Engineer: The target, a replication-relaxation family protein from Bacillaceae, is: MKKRDLLLLEALEKFRCLSRDQIVSLFFSNLKNPISNCNTVLKRLRDRGYIDVSTDFQPYVYFPKPNTIKKDSMKIPHFLKIVDVYEAFREYQEPTVFTVEPKYIKGLAEPDICCVWLGIPLLVEIQRTRYSLKVFQSKIELYEKLYSSQILLQEPWQNPEQLIHPYVLLISEHRYEINSQLPILQYQNIEQFIGQMAAKYDLKKQISNRTEKTIKTKIEQGRR

The starting minibinder, 63 residues long, is: MDSYNSEKYVKNLQFTILALMYYAKGDKKKAKKILKDLLKEVDSKDKLYKEISSLYKSYIKKK

The two are predicted to dock like this:
Amino acid sequence: MKKRDLLLLEALEKFRCLSRDQIVSLFFSNLKNPISNCNTVLKRLRDRGYIDVSTDFQPYVYFPKPNTIKKDSMKIPHFLKIVDVYEAFREYQEPTVFTVEPKYIKGLAEPDICCVWLGIPLLVEIQRTRYSLKVFQSKIELYEKLYSSQILLQEPWQNPEQLIHPYVLLISEHRYEINSQLPILQYQNIEQFIGQMAAKYDLKKQISNRTEKTIKTKIEQGRR
Amino acid sequence: MDSYNSEKYVKNLQFTILALMYYAKGDKKKAKKILKDLLKEVDSKDKLYKEISSLYKSYIKKK
Repeated sequence: MKKRDLLLLEALEKFRCLSRDQIVSLFFSNLKNPISNCNTVLKRLRDRGYIDVSTDFQPYVYFPKPNTIKKDSMKIPHFLKIVDVYEAFREYQEPTVFTVEPKYIKGLAEPDICCVWLGIPLLVEIQRTRYSLKVFQSKIELYEKLYSSQILLQEPWQNPEQLIHPYVLLISEHRYEINSQLPILQYQNIEQFIGQMAAKYDLKKQISNRTEKTIKTKIEQGRR
Repeated sequence: MDSYNSEKYVKNLQFTILALMYYAKGDKKKAKKILKDLLKEVDSKDKLYKEISSLYKSYIKKK
């Protein structure tokens, strides 16, 4: 079992599922024939019983074995979007923390992502459909409860010498009117947020070493 | 109506984020200056003021 194969299996567990094209981008982008090499590896891992596949998507979607979500889950597009967000961040710098669907206390908000990127702690809320005003306001109230509970100040990624509340990053094509004191920023897509920060911070994409650095940092999580 | 999602409030959030990024990069002087300037702009009764003030105080102790 190659080190890349182990990292791929760990990514499938972490992200719940990955499309073939996301696997190519994460693990095969530096190869001469990345798609062909990816398909060869995926066939071997599937034949050996390590992964599962859904052919109901284009490109195909791959899962760990045993599956952490069903192959026909209505949440698959949501998880694939979470991976797209991760890839957007890592184009400039690997997040030091990236947690898919962090678990807090029942009755509080359930962010899609908790991450720390360039020293910025973020809770990312991804909305793929427009919510009614009432549904949106209820979700904001759950974030207000999460914030006031103080649980976020106890997270393992906090610096004990300087506790900091994360910023809520709302990603939605629809721009909502927000009536809350929470630190909420809205963008149509994650690339708009990153692009704005990259321009102000003079960030440059790390193209030549991206794949190797990203694989190591993603698997080790919080090592840095 | 409140001002928490006004252009000014959002801009102040974005500058607070920028200060965090400069501090993480090691440009502590620029991070401190951004926070100091923000404390002049943000209402002292606002929760954002409290967070900026806490950050600023922490940053001036770490020379």

Where do they meet?

Analyst: All structures and outcomes here are computed, with each change's effect inferred from a predicted complex rather than measured. The binder's first helix lays Leu13, Ile17, Leu20 and Met21 across a hydrophobic target surface that includes Ile120, Tyr167, Leu185, Met197 and Tyr201. Its N-terminal loop follows target residues 178 to 181, and its third helix reaches the target loop around Gln162.

Engineer: Each round modifies the template, the best design so far. What does Gln14→Phe + Ser58→Lys do?

Analyst: Binder Gln14 rests on target Leu185 and hydrogen-bonds to Tyr187 and Gln196, while binder Ser58 bonds to target Gln162. The pair gives a poorer predicted binder. The phenylalanine lies against target Gln196, Met197 and Lys200, and the lysine only grazes Leu163. Lost hydrogen bonds may matter, but neither change can be blamed individually.

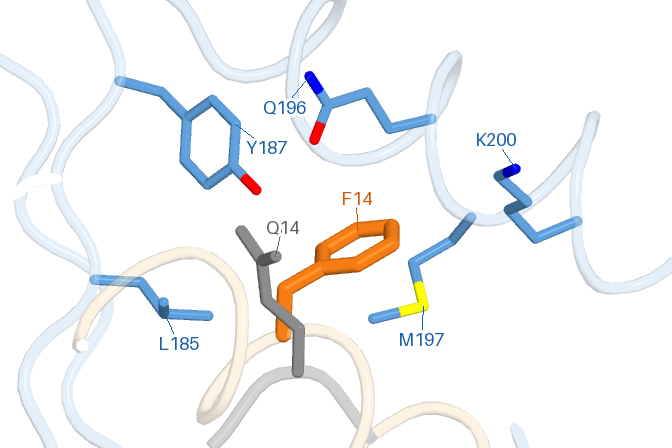
Gln14→Phe near target Leu185, Tyr187 and Gln196, with the old side chain gray, the new one orange and target residues blue. Only one of the repeated predictions is pictured each time, with dashes for its possible hydrogen bonds; the text counts only contacts that most of the models share.

Engineer: And Leu55→Phe?

Analyst: Leu55, in the binder's third helix, sits against target Gln162 and Ile164. Predicted binding is reduced. The ring keeps both partners, while binder Leu20 shifts from target Ile164 to Ile120. The contacts offer no clear explanation.

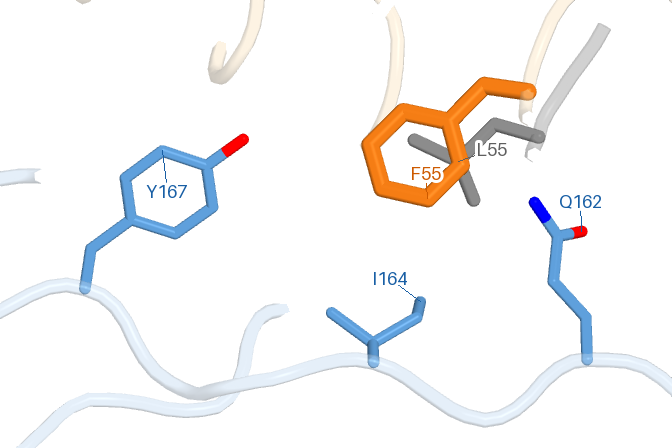
Leu55→Phe beside target Gln162, Ile164 and Tyr167.

Engineer: What about Ile17→Ala + Leu20→Phe?

Analyst: Both binder residues touch target Tyr167, with Ile17 also meeting Ile120 and Leu20 meeting Ile164. This is predicted to destabilize the complex severely, and no reliable binding arrangement emerges. Alanine may leave a cavity, or phenylalanine may crowd its neighbors.

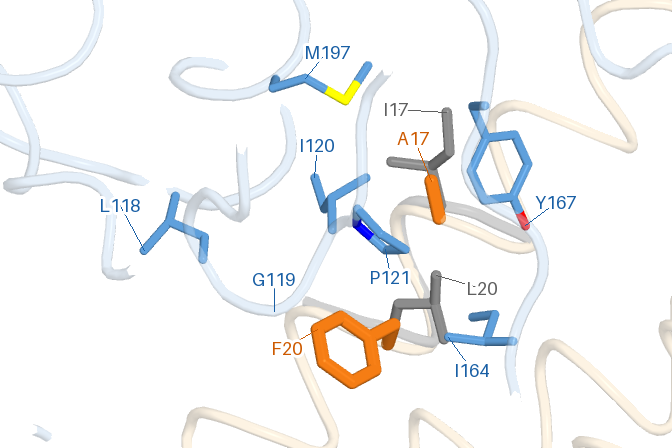
Ile17→Ala + Leu20→Phe overlaid on the earlier pose, near target Ile120, Ile164 and Tyr167.

Engineer: How does Tyr9→Ala + Glu51→Tyr fare?

Analyst: Binder Tyr9 hydrogen-bonds to the backbone of target Gln181, and binder Glu51 to target His165. The predicted effect is negative. The binder sits differently, with the alanine making no lasting contact and the new tyrosine reaching target Ile120 and the Leu118 backbone. These contacts apparently cannot replace the original anchors.

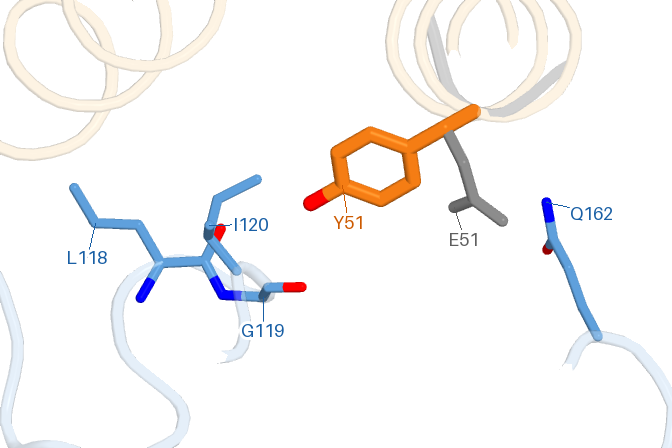
Glu51→Tyr near target Leu118 and Ile120, with the old binder overlaid on the new pose.

Engineer: Next is Leu13→Gly + Met21→Lys.

Analyst: Binder Leu13 covers target Tyr167, Pro183 and Leu185, and binder Met21 nestles among target Leu118, Ile120, Met197 and Tyr201. Predicted binding is sharply reduced, and the binder cannot be placed with confidence. Glycine removes packing and tends to loosen helices, while lysine brings charge into a greasy pocket. Either could be responsible.

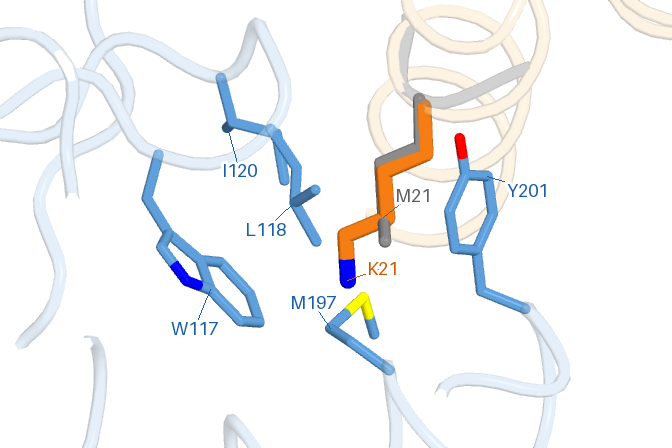
Met21→Lys overlaid on the earlier pose, among target Leu118, Ile120, Met197 and Tyr201.

Engineer: What happens with Val10→Gln + Ile52→Val?

Analyst: Binder Val10 just brushes target Leu185, and Ile52 has no steady partner on the target. This is a better predicted binder and becomes the template. Gln10 lies against target Leu185 and hydrogen-bonds to the backbone of Ile184 and Gln186, while Val52 stays out of contact. An amide suits exposed strand backbone, making glutamine the likelier contributor, though it is not isolated.

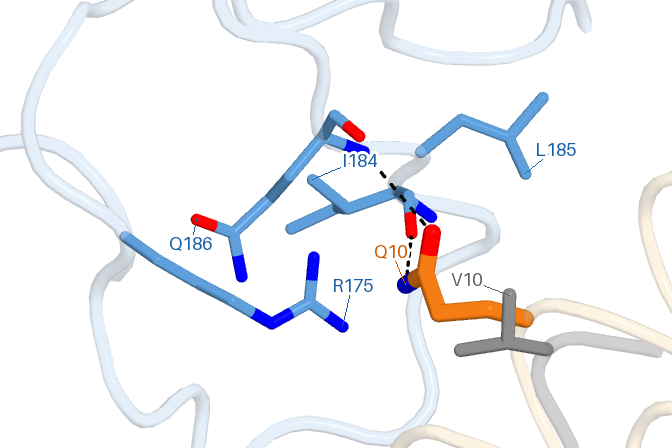
Val10→Gln beside target Ile184, Leu185 and Gln186.

Engineer: Then Thr16→Val?

Analyst: Binder Thr16 only skims target Tyr167. The change is predicted to destabilize the complex. Valine gets no closer, and the binder loses Gln10's bond to target Gln186 and Leu13's contact with Ile184. Perhaps the helix shifts slightly.

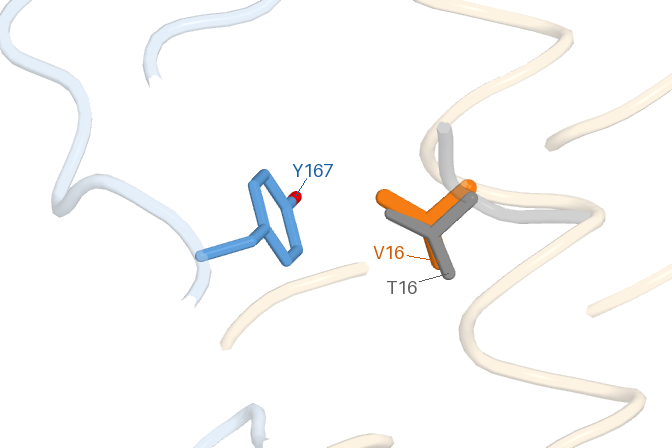
Thr16→Val next to target Tyr167.

Engineer: And Tyr9→Leu + Leu55→Ile?

Analyst: In this template, binder Tyr9 bonds to the backbone of target Gln181 and Leu182, and binder Leu55 contacts target Gln162 and Ile164. Predicted binding is reduced. Both replacements scarcely reach the target. Leucine lacks tyrosine's length and hydroxyl, a plausible cost, although the isoleucine also gives up packing.

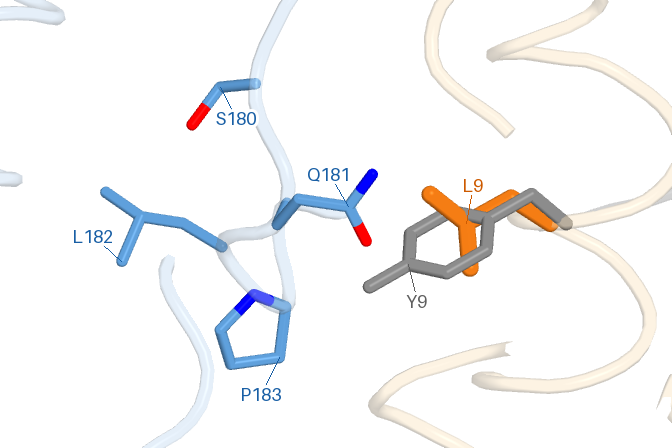
Tyr9→Leu near target Ser180, Gln181 and Leu182.

Engineer: What of Tyr22→Leu + Leu48→Tyr?

Analyst: Binder Tyr22 lightly touches target Tyr201 here, and Leu48 makes no stable target contact. The result is a poorer predicted binder. Leu22 finds target Lys204, and Tyr48 finds nothing. Binder Gln10 and Leu13 lose contacts with the target strand at 184 to 186, which may outweigh gains elsewhere.

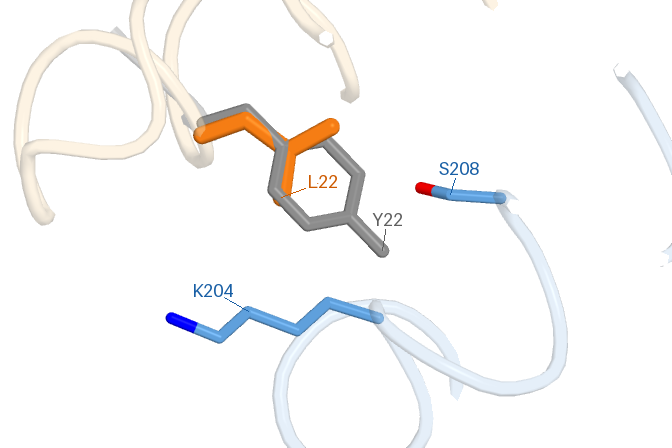
Tyr22→Leu near target Lys204 and Ser208, with the old binder overlaid on the new pose.

Engineer: What does Gln14→Phe do alone?

Analyst: Binder Gln14 is hydrogen-bonded to target Tyr187 and Gln196. The predicted effect is positive, so this becomes the template. Phe14 settles against Gln196, Met197 and Lys200 on the target helix. Burying a ring against methionine and lysine's hydrocarbon stem probably repays the lost bonds.

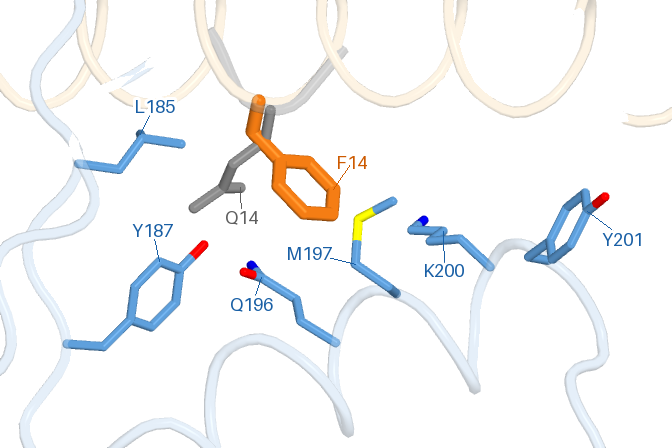
Gln14→Phe with target Tyr187, Gln196, Met197 and Lys200.

Engineer: How about Asn12→His + Leu55→Phe?

Analyst: Binder Asn12 has no regular target contact, and Leu55 still leans on target Gln162 and Ile164. Predicted binding is essentially unchanged, and the template stays. His12 remains uninvolved, while Phe55 keeps only Gln162. Binder Gln10 gains a bond to target Arg175 and binder Ser58 loses its bond to Gln162, so gains and losses may cancel.

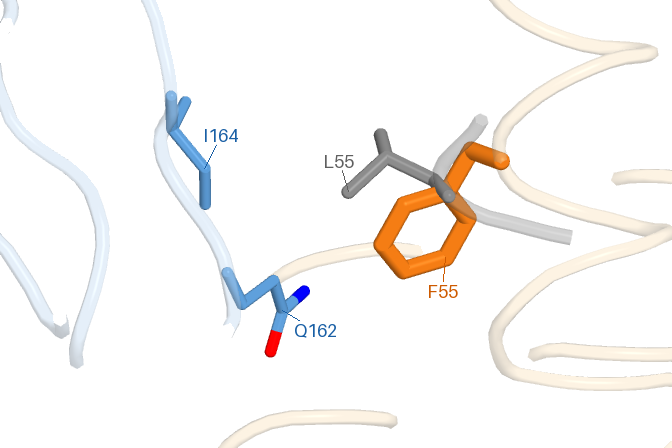
Leu55→Phe beside target Gln162 and Ile164.

Engineer: And Ser58→Lys by itself?

Analyst: Binder Ser58 hydrogen-bonds to target Gln162. The predicted effect is neutral, and the change is not kept. Lysine merely brushes target Gln162 and Leu163, so the bond seems dispensable here. Neither change from the first round hurts alone, suggesting that their combination or the older template explains that loss.

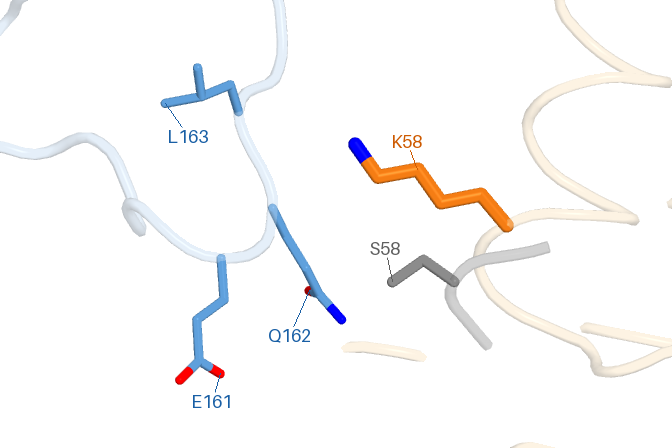
Ser58→Lys near target Glu161, Gln162 and Leu163.

Engineer: What about Leu13→Thr?

Analyst: Binder Leu13 now contacts target Tyr167, Pro183, Ile184 and Leu185. Predicted binding stays about level, and the template keeps leucine. Threonine holds every partner except Ile184, perhaps because its methyl group supplies enough nonpolar surface.

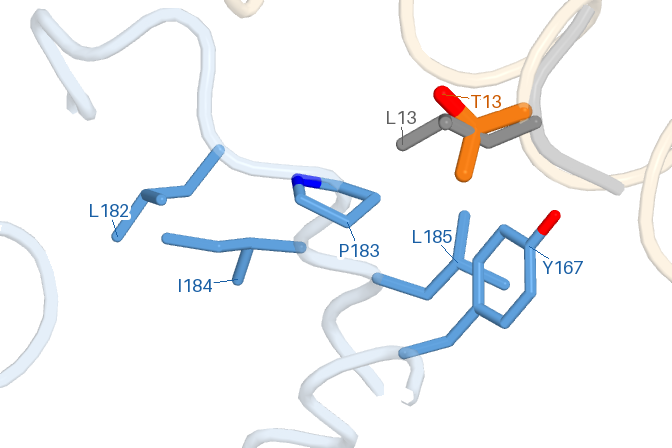
Leu13→Thr among target Tyr167, Pro183, Ile184 and Leu185.

Engineer: And Tyr4→Met + Leu13→Asn?

Analyst: Tyr4, in the binder's opening loop, lies on target Ser180 and Gln181, and Leu13 has those same partners as before. This is a far poorer predicted binder. Met4 keeps tyrosine's neighbors and Asn13 matches threonine's, so contacts alone do not explain it. Burying asparagine's amide could be costly, but so could losing the tyrosine ring.

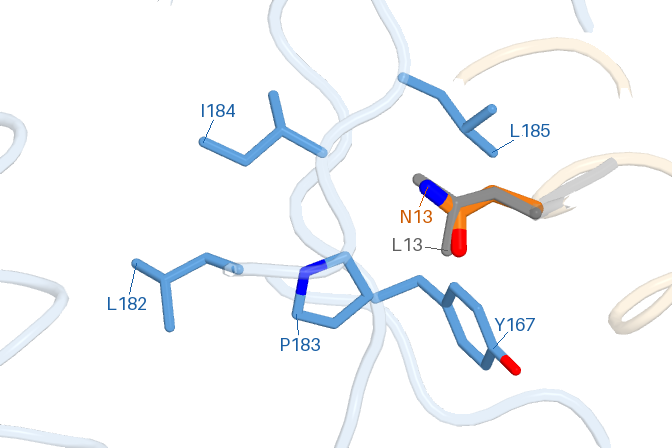
Leu13→Asn among target Tyr167, Pro183, Ile184 and Leu185.

Engineer: What does Lys32→Ile + Leu55→Phe give?

Analyst: Lys32, in the binder's second helix, has no persistent target contact, and binder Leu55 touches target Gln162 and Ile164. The pair is predicted to stabilize the complex and is carried forward. Ile32 stays off the interface, and Phe55 rests on Gln162. The contact shifts match those of the neutral Asn12→His + Leu55→Phe round, so they cannot explain the gain. Isoleucine might act through the binder's fold, but it is never tested alone.

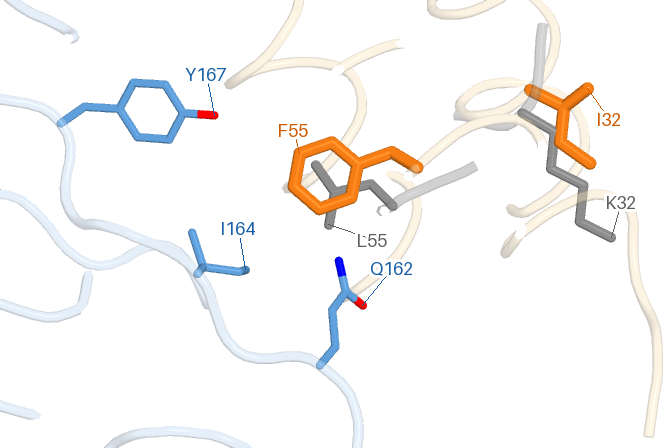
Lys32→Ile + Leu55→Phe, with target Gln162, Ile164 and Tyr167.

Engineer: Which design is best overall?

Analyst: That one, carrying Val10→Gln + Gln14→Phe + Lys32→Ile + Ile52→Val + Leu55→Phe. It is a far better predicted binder than the start, with a confidently modelled interface. Its sequence is: MDSYNSEKYQKNLFFTILALMYYAKGDKKKAIKILKDLLKEVDSKDKLYKEVSSFYKSYIKKK

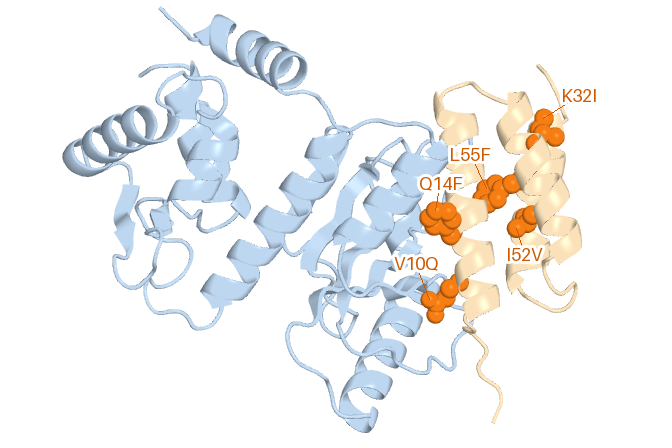
The final complex, with the target pale blue, the binder pale orange and side chains that differ from the start as orange spheres.

Engineer: So what does this target want from a binder?

Analyst: The predictions favor a helix with a hydrophobic face. Binder Ile17, Leu20 and Met21 cover the patch around target Ile120, Tyr167 and Met197, and position 13 accepts leucine or threonine. Phenylalanine at binder position 14, against the target helix, is the one gain traced to a single change. Beside this face, the predictions favor hydrogen bonds to target backbone from binder Tyr9 and Gln10, although that evidence comes from paired changes.

Binder Ser58 appears replaceable, and the value of Phe55 depends on context. The predictions argue against valine at binder position 16 and, less certainly, against replacing Tyr4, Tyr9 or Tyr22. The largest predicted losses come from pairs that disturb the hydrophobic face, so avoid cavities, crowding, glycine, asparagine or charge there.